Researcher: Let's begin with the surface the binder covers. The target is a YqcI/YcgG family protein from Acidithiobacillus, and this patch is mostly helical: leucines and aromatic rings in the middle, with arginines, lysines and a few acids around them. The binder is a 79-residue helical minibinder.
Target sequence: MKTTSAKRMQAKRERDLEYIRGTSDPDLSALSDSGLRDCFLTEWRQAKRTGRVLIAKDLLLEIERRLELLAPSQ
Starting binder: SPSEAIVAALKRRSRKIIDKLLRALDNAASSSSSEEESSELESEEEDLYRSTTTSSSAIDALIEALINTLMRYMRILSS

A model of the two together, with the target as the first chain:
């Protein structure tokens, strides 16, 4: 049986996935960093088994886009 | 005194891994066969031998470690 914290994280992940799956053009920039990570890891595992790759690909491109915003110094 | 070289190296490694992951996703969608690539990498970090069964679980663990590292650096974006 999981802790209360683990139940919260699971519920949050399910809501984010439901939004991304149910929306034809979801706004991925609205995801928090932790939400983006959780959704990508979930979708990556599913994409390897099912061949449904578009959601995982979009999430990975969003990760790449945020990586490009990291500046070494300003 | 962290240097900008560390951030640049992180970006370069992460980009290479992201490109490989993007290609793997495209191949899974097309049902194409696997591909092989090899290249000389300069790395002096070695540890004890790995002799565990290698499967997709090991690859998933590497991906998870990479994404966790990226998310730590992306934390700078807010606050």
């Amino acid at each position: 049986m999981k802790t209360t914290s683990a139940k919260r994280m699971q519920a949050k992940r399910e809501r984010d996935l439901e939004y991304i799956r149910g929306t034809s053009d979801p706004d991925l920039s609205a995801l928090s960093d932790s939400g983006l990570r959780d959704c990508f890891l979930t979708e990556w595992r599913q994409a390897k088994r099912t061949g449904r790759v578009l959601i995982a690909k979009d999430l990975l491109l969003e990760i790449e886009r945020r990586l490009e915003l990291l500046a070494p110094s300003q | 005194s962290p240097s900008e070289a560390i951030v640049a190296a992180l970006k370069r490694r992460s980009r290479k891994i992201i490109d490989k992951l993007l290609r793997a996703l495209d191949n899974a969608a097309s049902s194409s066969s696997s591909e092989e690539e090899s290249s000389e990498l300069e790395s002096e970090e070695e540890d004890l031998y790995r002799s565990t069964t290698t499967s997709s679980s090991a690859i998933d663990a590497l991906i998870e470690a990479l994404i966790n590292t990226l998310m730590r650096y992306m934390r700078i974006l807010s606050s």

Modeller: Two binder helices do the work. On helix 1, Leu25 lies against the target's Trp44, Val53, Ala56 and Lys57. On helix 3, Ile67 covers the target's Arg37 and Phe40, while Asp60 pairs with its Lys48. Structures and outcomes alike are computed, resting on how a structure prediction model rates the interface; nothing here is measured. Each variant is built on the incumbent, the best design so far.

Researcher: The first variant is Glu4→Asp/Ile63→Lys. Glu4 sits at the edge by the target's Pro72, and Ile63 faces its Trp44. What happens?

Modeller: Predicted binding is essentially unchanged, so the starting design stays the incumbent. Asp4 still only grazes Pro72, now with Ser73 nearby. Lys63 keeps Trp44 and adds the target's Leu41. Probably the long carbon chain of lysine stands in for the lost isoleucine.

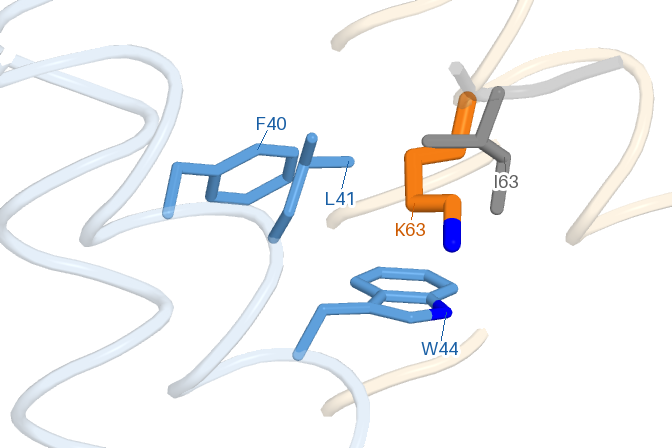
Close-up of Ile63→Lys on the binder, with the old side chain in gray, the new one in orange, and the target's Phe40, Leu41 and Trp44 in blue. Each close-up shows one of several predicted models, with close polar atoms joined by dashes; the description keeps to bonds found in a majority of the models.

Researcher: Next is Leu22→Val/Ile63→Val, trimming one side chain on each helix. Leu22 starts out against the target's Lys57, Leu60 and Leu61.

Modeller: Predicted binding is greatly improved, and both substitutions are carried forward. Val22 gives up most of its contact, keeping a light touch on Leu60. Val63 holds Trp44 and gains the target's Phe40. Elsewhere, binder Ala24 now meets Trp44, Ala28 meets Lys48 and Met74 meets Ile63. The smaller side chains may let the helices settle closer, but the two effects can't be separated.

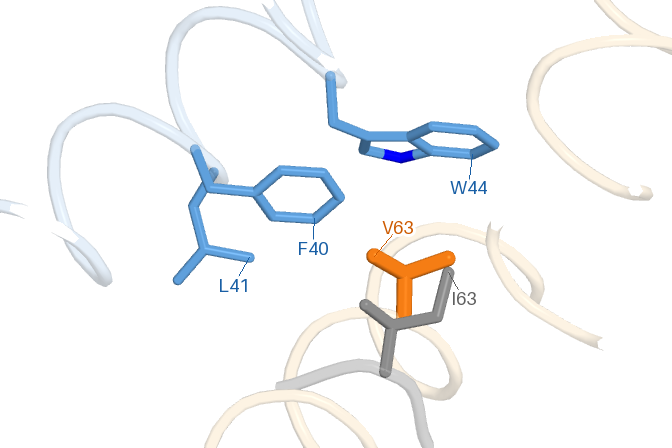
Close-up of Ile63→Val on the binder, beside the target's Phe40, Leu41 and Trp44.

Researcher: On that incumbent, what does Leu25→Ile/Ser56→Tyr do? Ser56 hydrogen-bonds to the target's Lys48 through both its backbone and its side chain.

Modeller: Predicted binding is greatly reduced, and the incumbent stands. The model no longer places the binder with confidence, so there are no new contacts to read. Tyrosine is far bulkier than serine and may not fit beside Lys48, but this pair alone can't say which substitution matters.

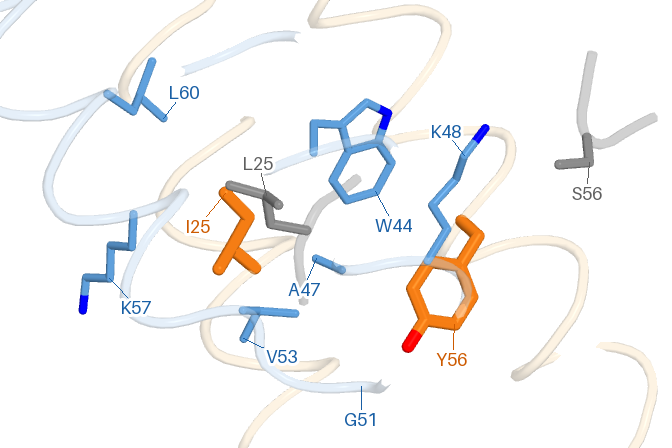
Close-up of Leu25→Ile and Ser56→Tyr on the binder, with target residues including Trp44, Lys48, Val53 and Lys57.

Researcher: Then Asp60→Ser/Met74→Arg. Asp60 bonds to the target's Trp44 and forms a salt bridge with Lys48; Met74 lies among Ile63, Arg66, Leu67 and Leu70.

Modeller: Reduced predicted binding, so neither is kept. Ser60 loses both polar partners and only brushes the target's Leu41. Arg74 finds a salt bridge with the target's Asp33 but sits near Arg66, a like charge, and keeps only Leu70 of its greasy contacts. Binder Val63 also slips off Trp44. Losing the charge pair with Lys48 is a likely part of the cost, though the two substitutions came together.

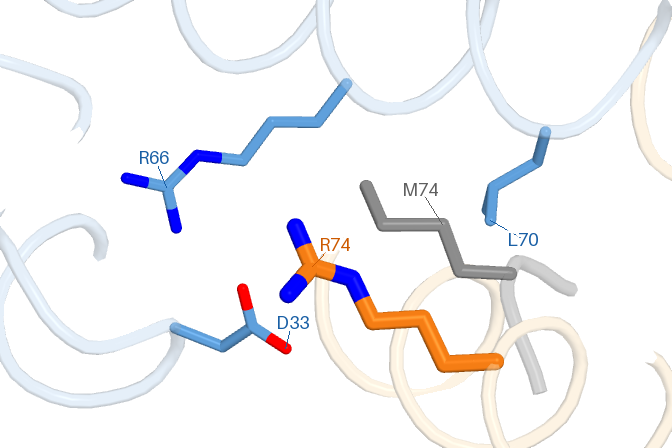
Close-up of Met74→Arg, the old binder laid onto the new pose, with the target's Asp33, Arg66 and Leu70.

Researcher: How about Leu21→Asn/Ile59→Leu? Leu21 rests on the target's Leu60, and Ile59 on its Trp44.

Modeller: Predicted binding is greatly reduced; the incumbent remains. No trustworthy placement survives. Asparagine is polar where Leu21 met a greasy leucine, which is the likelier problem, since Ile59→Leu stays hydrophobic. That is a guess from chemistry, not something this pair proves.

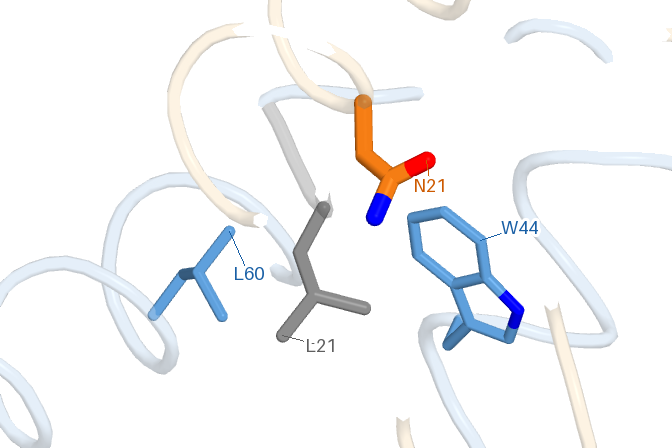
Close-up of Leu21→Asn on the binder, with the target's Trp44 and Leu60.

Researcher: A single substitution now: Ile18→Thr, at a helix 1 position touching the target's Leu60 and Glu64.

Modeller: This one greatly reduces predicted binding, and it is dropped. The binder loses its confident position on the target. With only one change made, the loss belongs to it: threonine is smaller and more polar than isoleucine, and probably covers Leu60 less well.

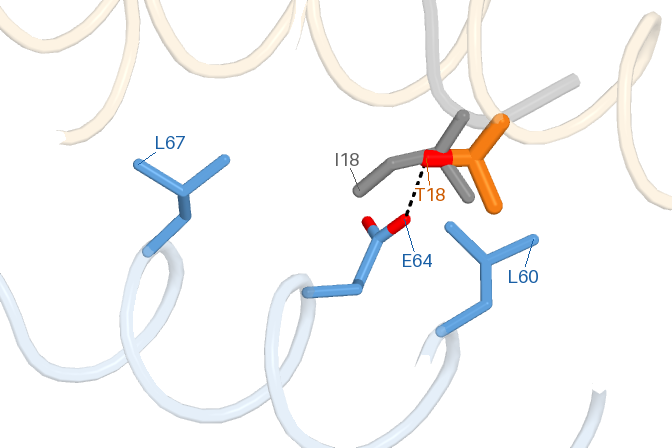
Close-up of Ile18→Thr on the binder, with the target's Leu60, Glu64 and Leu67.

Researcher: What about Ala29→Lys/Ser78→Ala? Ala29 touches the target's Val53, and Ser78, near the far end of helix 3, touches its Leu70.

Modeller: Predicted binding is improved, and both substitutions join the incumbent. Lys29 still covers Val53 and Ala78 still covers Leu70. The one new contact is at binder Lys11, whose side chain hydrogen-bonds to the backbone of the target's Pro72. Alanine may suit Leu70 better than the more polar serine, but the contacts don't show which change helps.

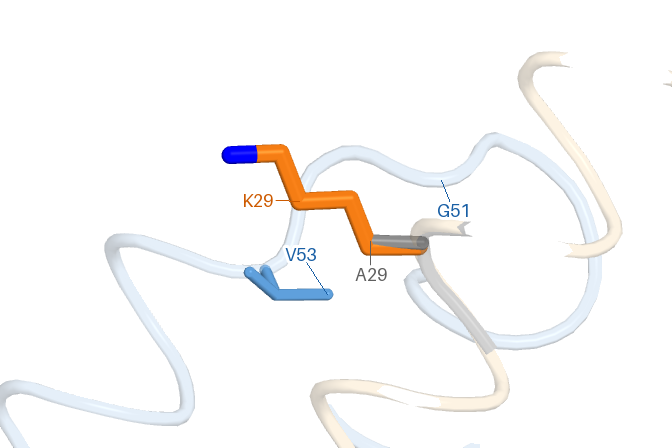
Close-up of Ala29→Lys on the binder, with the target's Gly51 and Val53.

Researcher: Now Leu25→Ile by itself, without the change at Ser56.

Modeller: Predicted binding is improved, and Ile25 is carried forward. It keeps the target's Trp44, Val53 and Ala56, gains Phe40 and lets go of Lys57. The side chain is equally greasy but differently shaped, and seems to fit this pocket well. That shifts suspicion for the earlier pair towards Ser56→Tyr, although the incumbent has changed since.

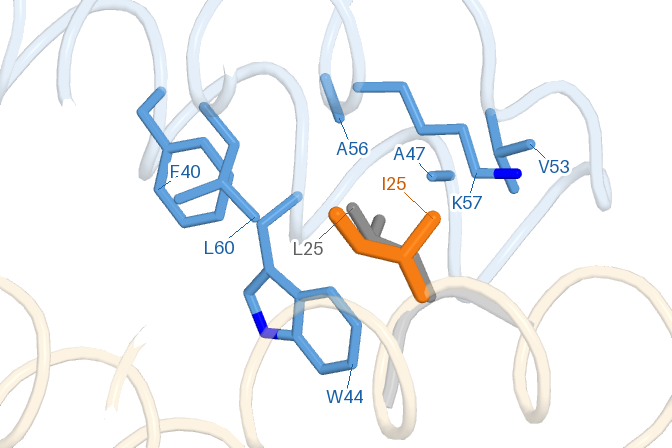
Close-up of Leu25→Ile on the binder, with target residues including Phe40, Trp44, Val53 and Ala56.

Researcher: Next, Ala28→Glu/Met71→Val. Ala28 sits against the target's Trp44 and Lys48; Met71 reaches Asp33, Arg37 and Ile63.

Modeller: Greatly reduced predicted binding, so the incumbent holds. The model finds no reliable pose. A glutamate near Lys48 might look favorable on charge, so the contacts don't explain the result; valine's shorter reach at position 71 could equally be involved.

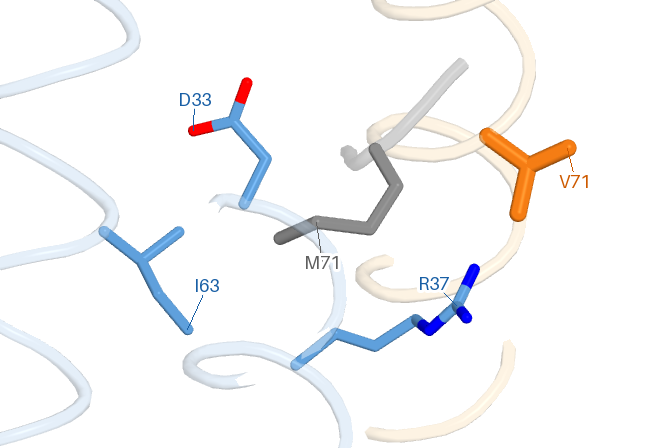
Close-up of Met71→Val on the binder, with the target's Asp33, Arg37 and Ile63.

Researcher: Back to Ser56, with Ser56→Gln alone.

Modeller: Predicted binding is greatly reduced, and serine stays. Again the pose can't be trusted. Glutamine can hydrogen-bond too, so polarity is not the obvious issue; like tyrosine, it is larger than serine, and space beside the target's Lys48 is probably short.

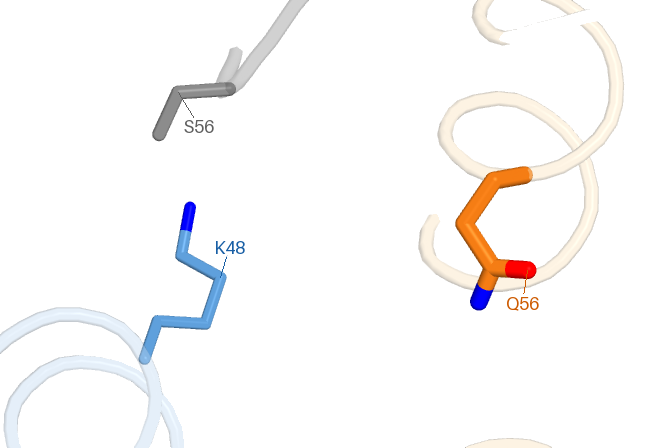
Close-up of Ser56→Gln, the variant laid onto the earlier design's pose, with the target's Lys48.

Researcher: And Ala28→Tyr, also alone?

Modeller: It greatly reduces predicted binding, so alanine is retained. Tyr28 does make a side-chain hydrogen bond to the backbone of the target's Lys48, but the whole pose shifts. Binder Ala24 leaves Trp44, and Ile25 leaves Phe40 and Ala56. The bulky ring probably pushes the helix off its seat, costing more than one bond returns.

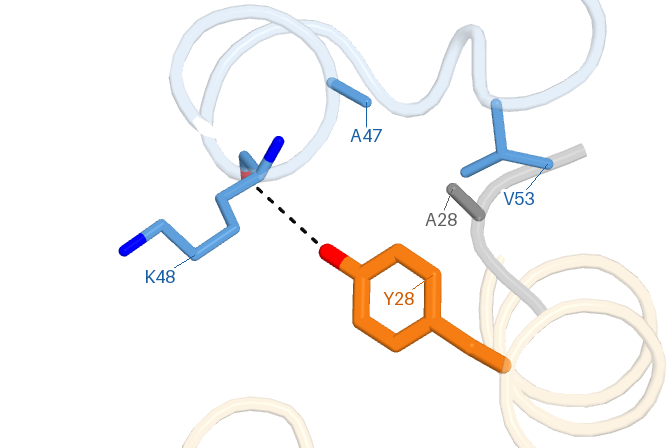
Close-up of Ala28→Tyr, the old binder laid onto the new pose, with the target's Ala47, Lys48 and Val53.

Researcher: Then Lys29→Phe/Val63→Ile, the second restoring the starting residue at position 63.

Modeller: Predicted binding is reduced, and the incumbent keeps Lys29 and Val63. Both new side chains hold their old contacts: Phe29 on Val53, Ile63 on Phe40 and Trp44. The losses are at their neighbors, where binder Ile25 drops Ala56, Ala28 drops Lys48 and Ile59 drops Trp44. Extra bulk may be spoiling the fit, from either position or both.

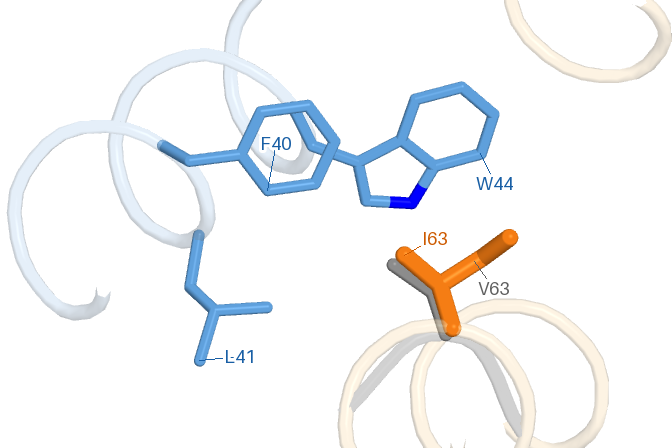
Close-up of Val63→Ile on the binder, with the target's Phe40, Leu41 and Trp44.

Researcher: Asp26→Val/Asp60→Gly removes two acids, one paired with the target's Lys57 and the other with Lys48.

Modeller: Predicted binding is greatly reduced; both acids stay. No confident arrangement remains. Losing two negative charges opposite two lysines is a reasonable explanation, though the shares of Asp26 and Asp60 can't be told apart.

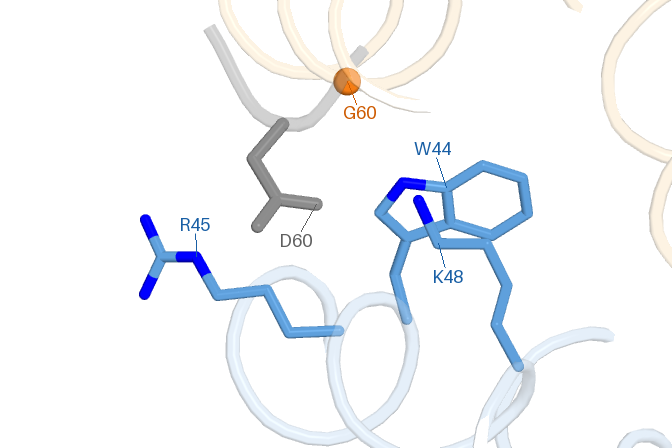
Close-up of Asp60→Gly on the binder, with the target's Trp44, Arg45 and Lys48.

Researcher: And Glu64→Asp/Ser-derived Ala78→Leu? Binder Glu64 bridges the target's Arg37 and Arg45 and touches Leu41.

Modeller: Greatly reduced predicted binding, and neither is kept. The pose is lost. Aspartate keeps the charge but is shorter, so it may not serve both arginines; the larger Leu78 against the target's Leu70 may matter as well.

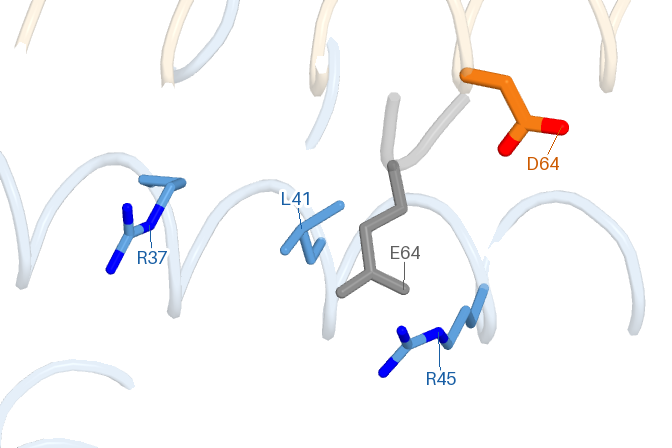
Close-up of Glu64→Asp on the binder, with the target's Arg37, Leu41 and Arg45.

Researcher: Ile25→Gln tests a polar side chain among Phe40, Trp44, Val53 and Ala56.

Modeller: Predicted binding is greatly reduced, so Ile25 remains. The binder is no longer placed with confidence. Since this is the only change, the polar side chain is the likely culprit in such a greasy pocket.

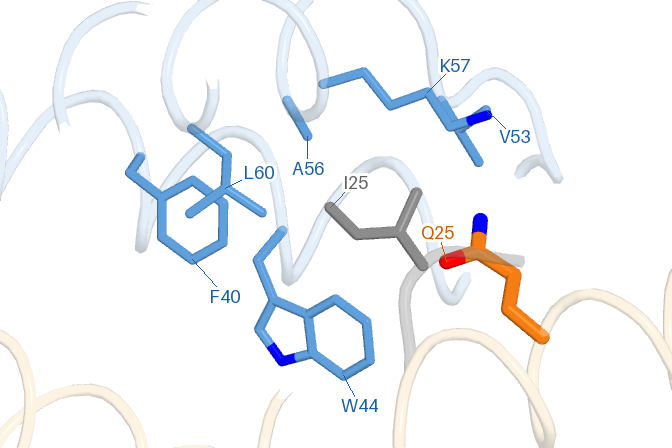
Close-up of Ile25→Gln, the variant laid onto the earlier design's pose, with target residues including Phe40, Trp44, Val53 and Ala56.

Researcher: Last, Asn68→Val/Leu70→Lys. Asn68 hydrogen-bonds to the target's Arg37, and Leu70 covers its Ile63.

Modeller: Predicted binding is greatly reduced, and the incumbent stands. No dependable pose results. Valine can't replace the side-chain hydrogen bond, and lysine puts a charge against Ile63; either could be responsible.

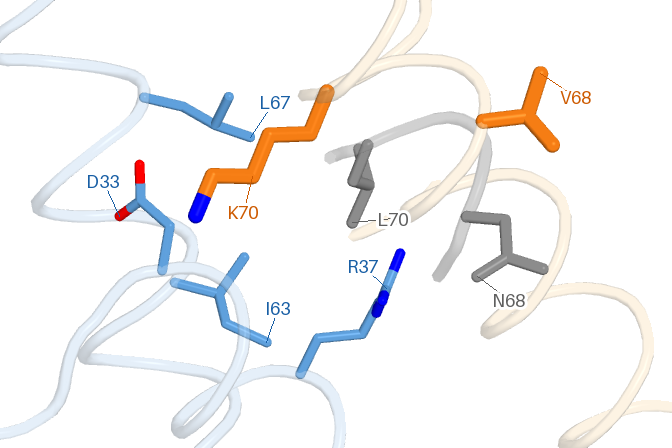
Close-up of Asn68→Val and Leu70→Lys on the binder, with the target's Asp33, Arg37, Ile63 and Leu67.

Researcher: So which design finishes as the best?

Modeller: The one carrying Leu22→Val, Leu25→Ile, Ala29→Lys, Ile63→Val and Ser78→Ala. Its predicted binding is greatly improved over the start, with a confidently modelled interface.
Final binder: SPSEAIVAALKRRSRKIIDKLVRAIDNAKSSSSSEEESSELESEEEDLYRSTTTSSSAIDALVEALINTLMRYMRILAS

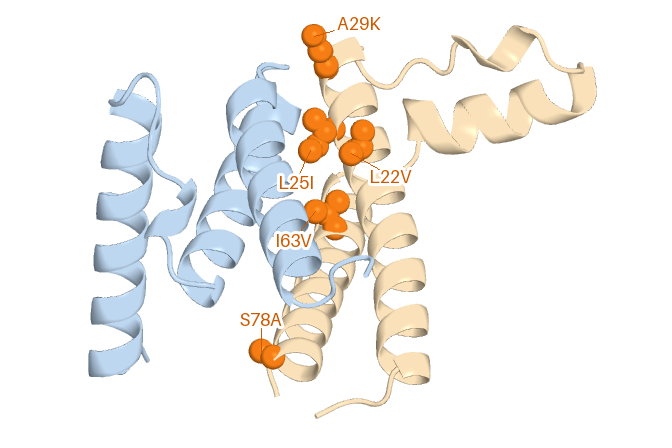
The whole final complex, target in pale blue and binder in pale orange, with side chains that differ from the start shown as orange spheres.

Researcher: What does this target want from a binder?

Modeller: The predictions favor a greasy core with well-placed polar partners around it. Position 25 needs a hydrophobic side chain against Phe40, Trp44, Val53 and Ala56: leucine works, isoleucine does better, glutamine fails. Position 18 wants isoleucine rather than threonine. Position 63 is more forgiving, and valine sits in the best design, though every change there came with another.

Small residues are favored where the helices run close to Lys48: serine at 56, where tyrosine and glutamine both do badly, and alanine at 28, where tyrosine fails alone and glutamate fails in a pair. Around the rim, the predictions favor keeping Asp26 and Asp60 for the lysines, and Glu64 and Asn68 for the arginines, though all four were tested only in pairs. The same doubt covers keeping Leu21, Leu70, Met71 and Met74 hydrophobic. What to avoid is bulk beside Lys48 and polar side chains in the greasy core.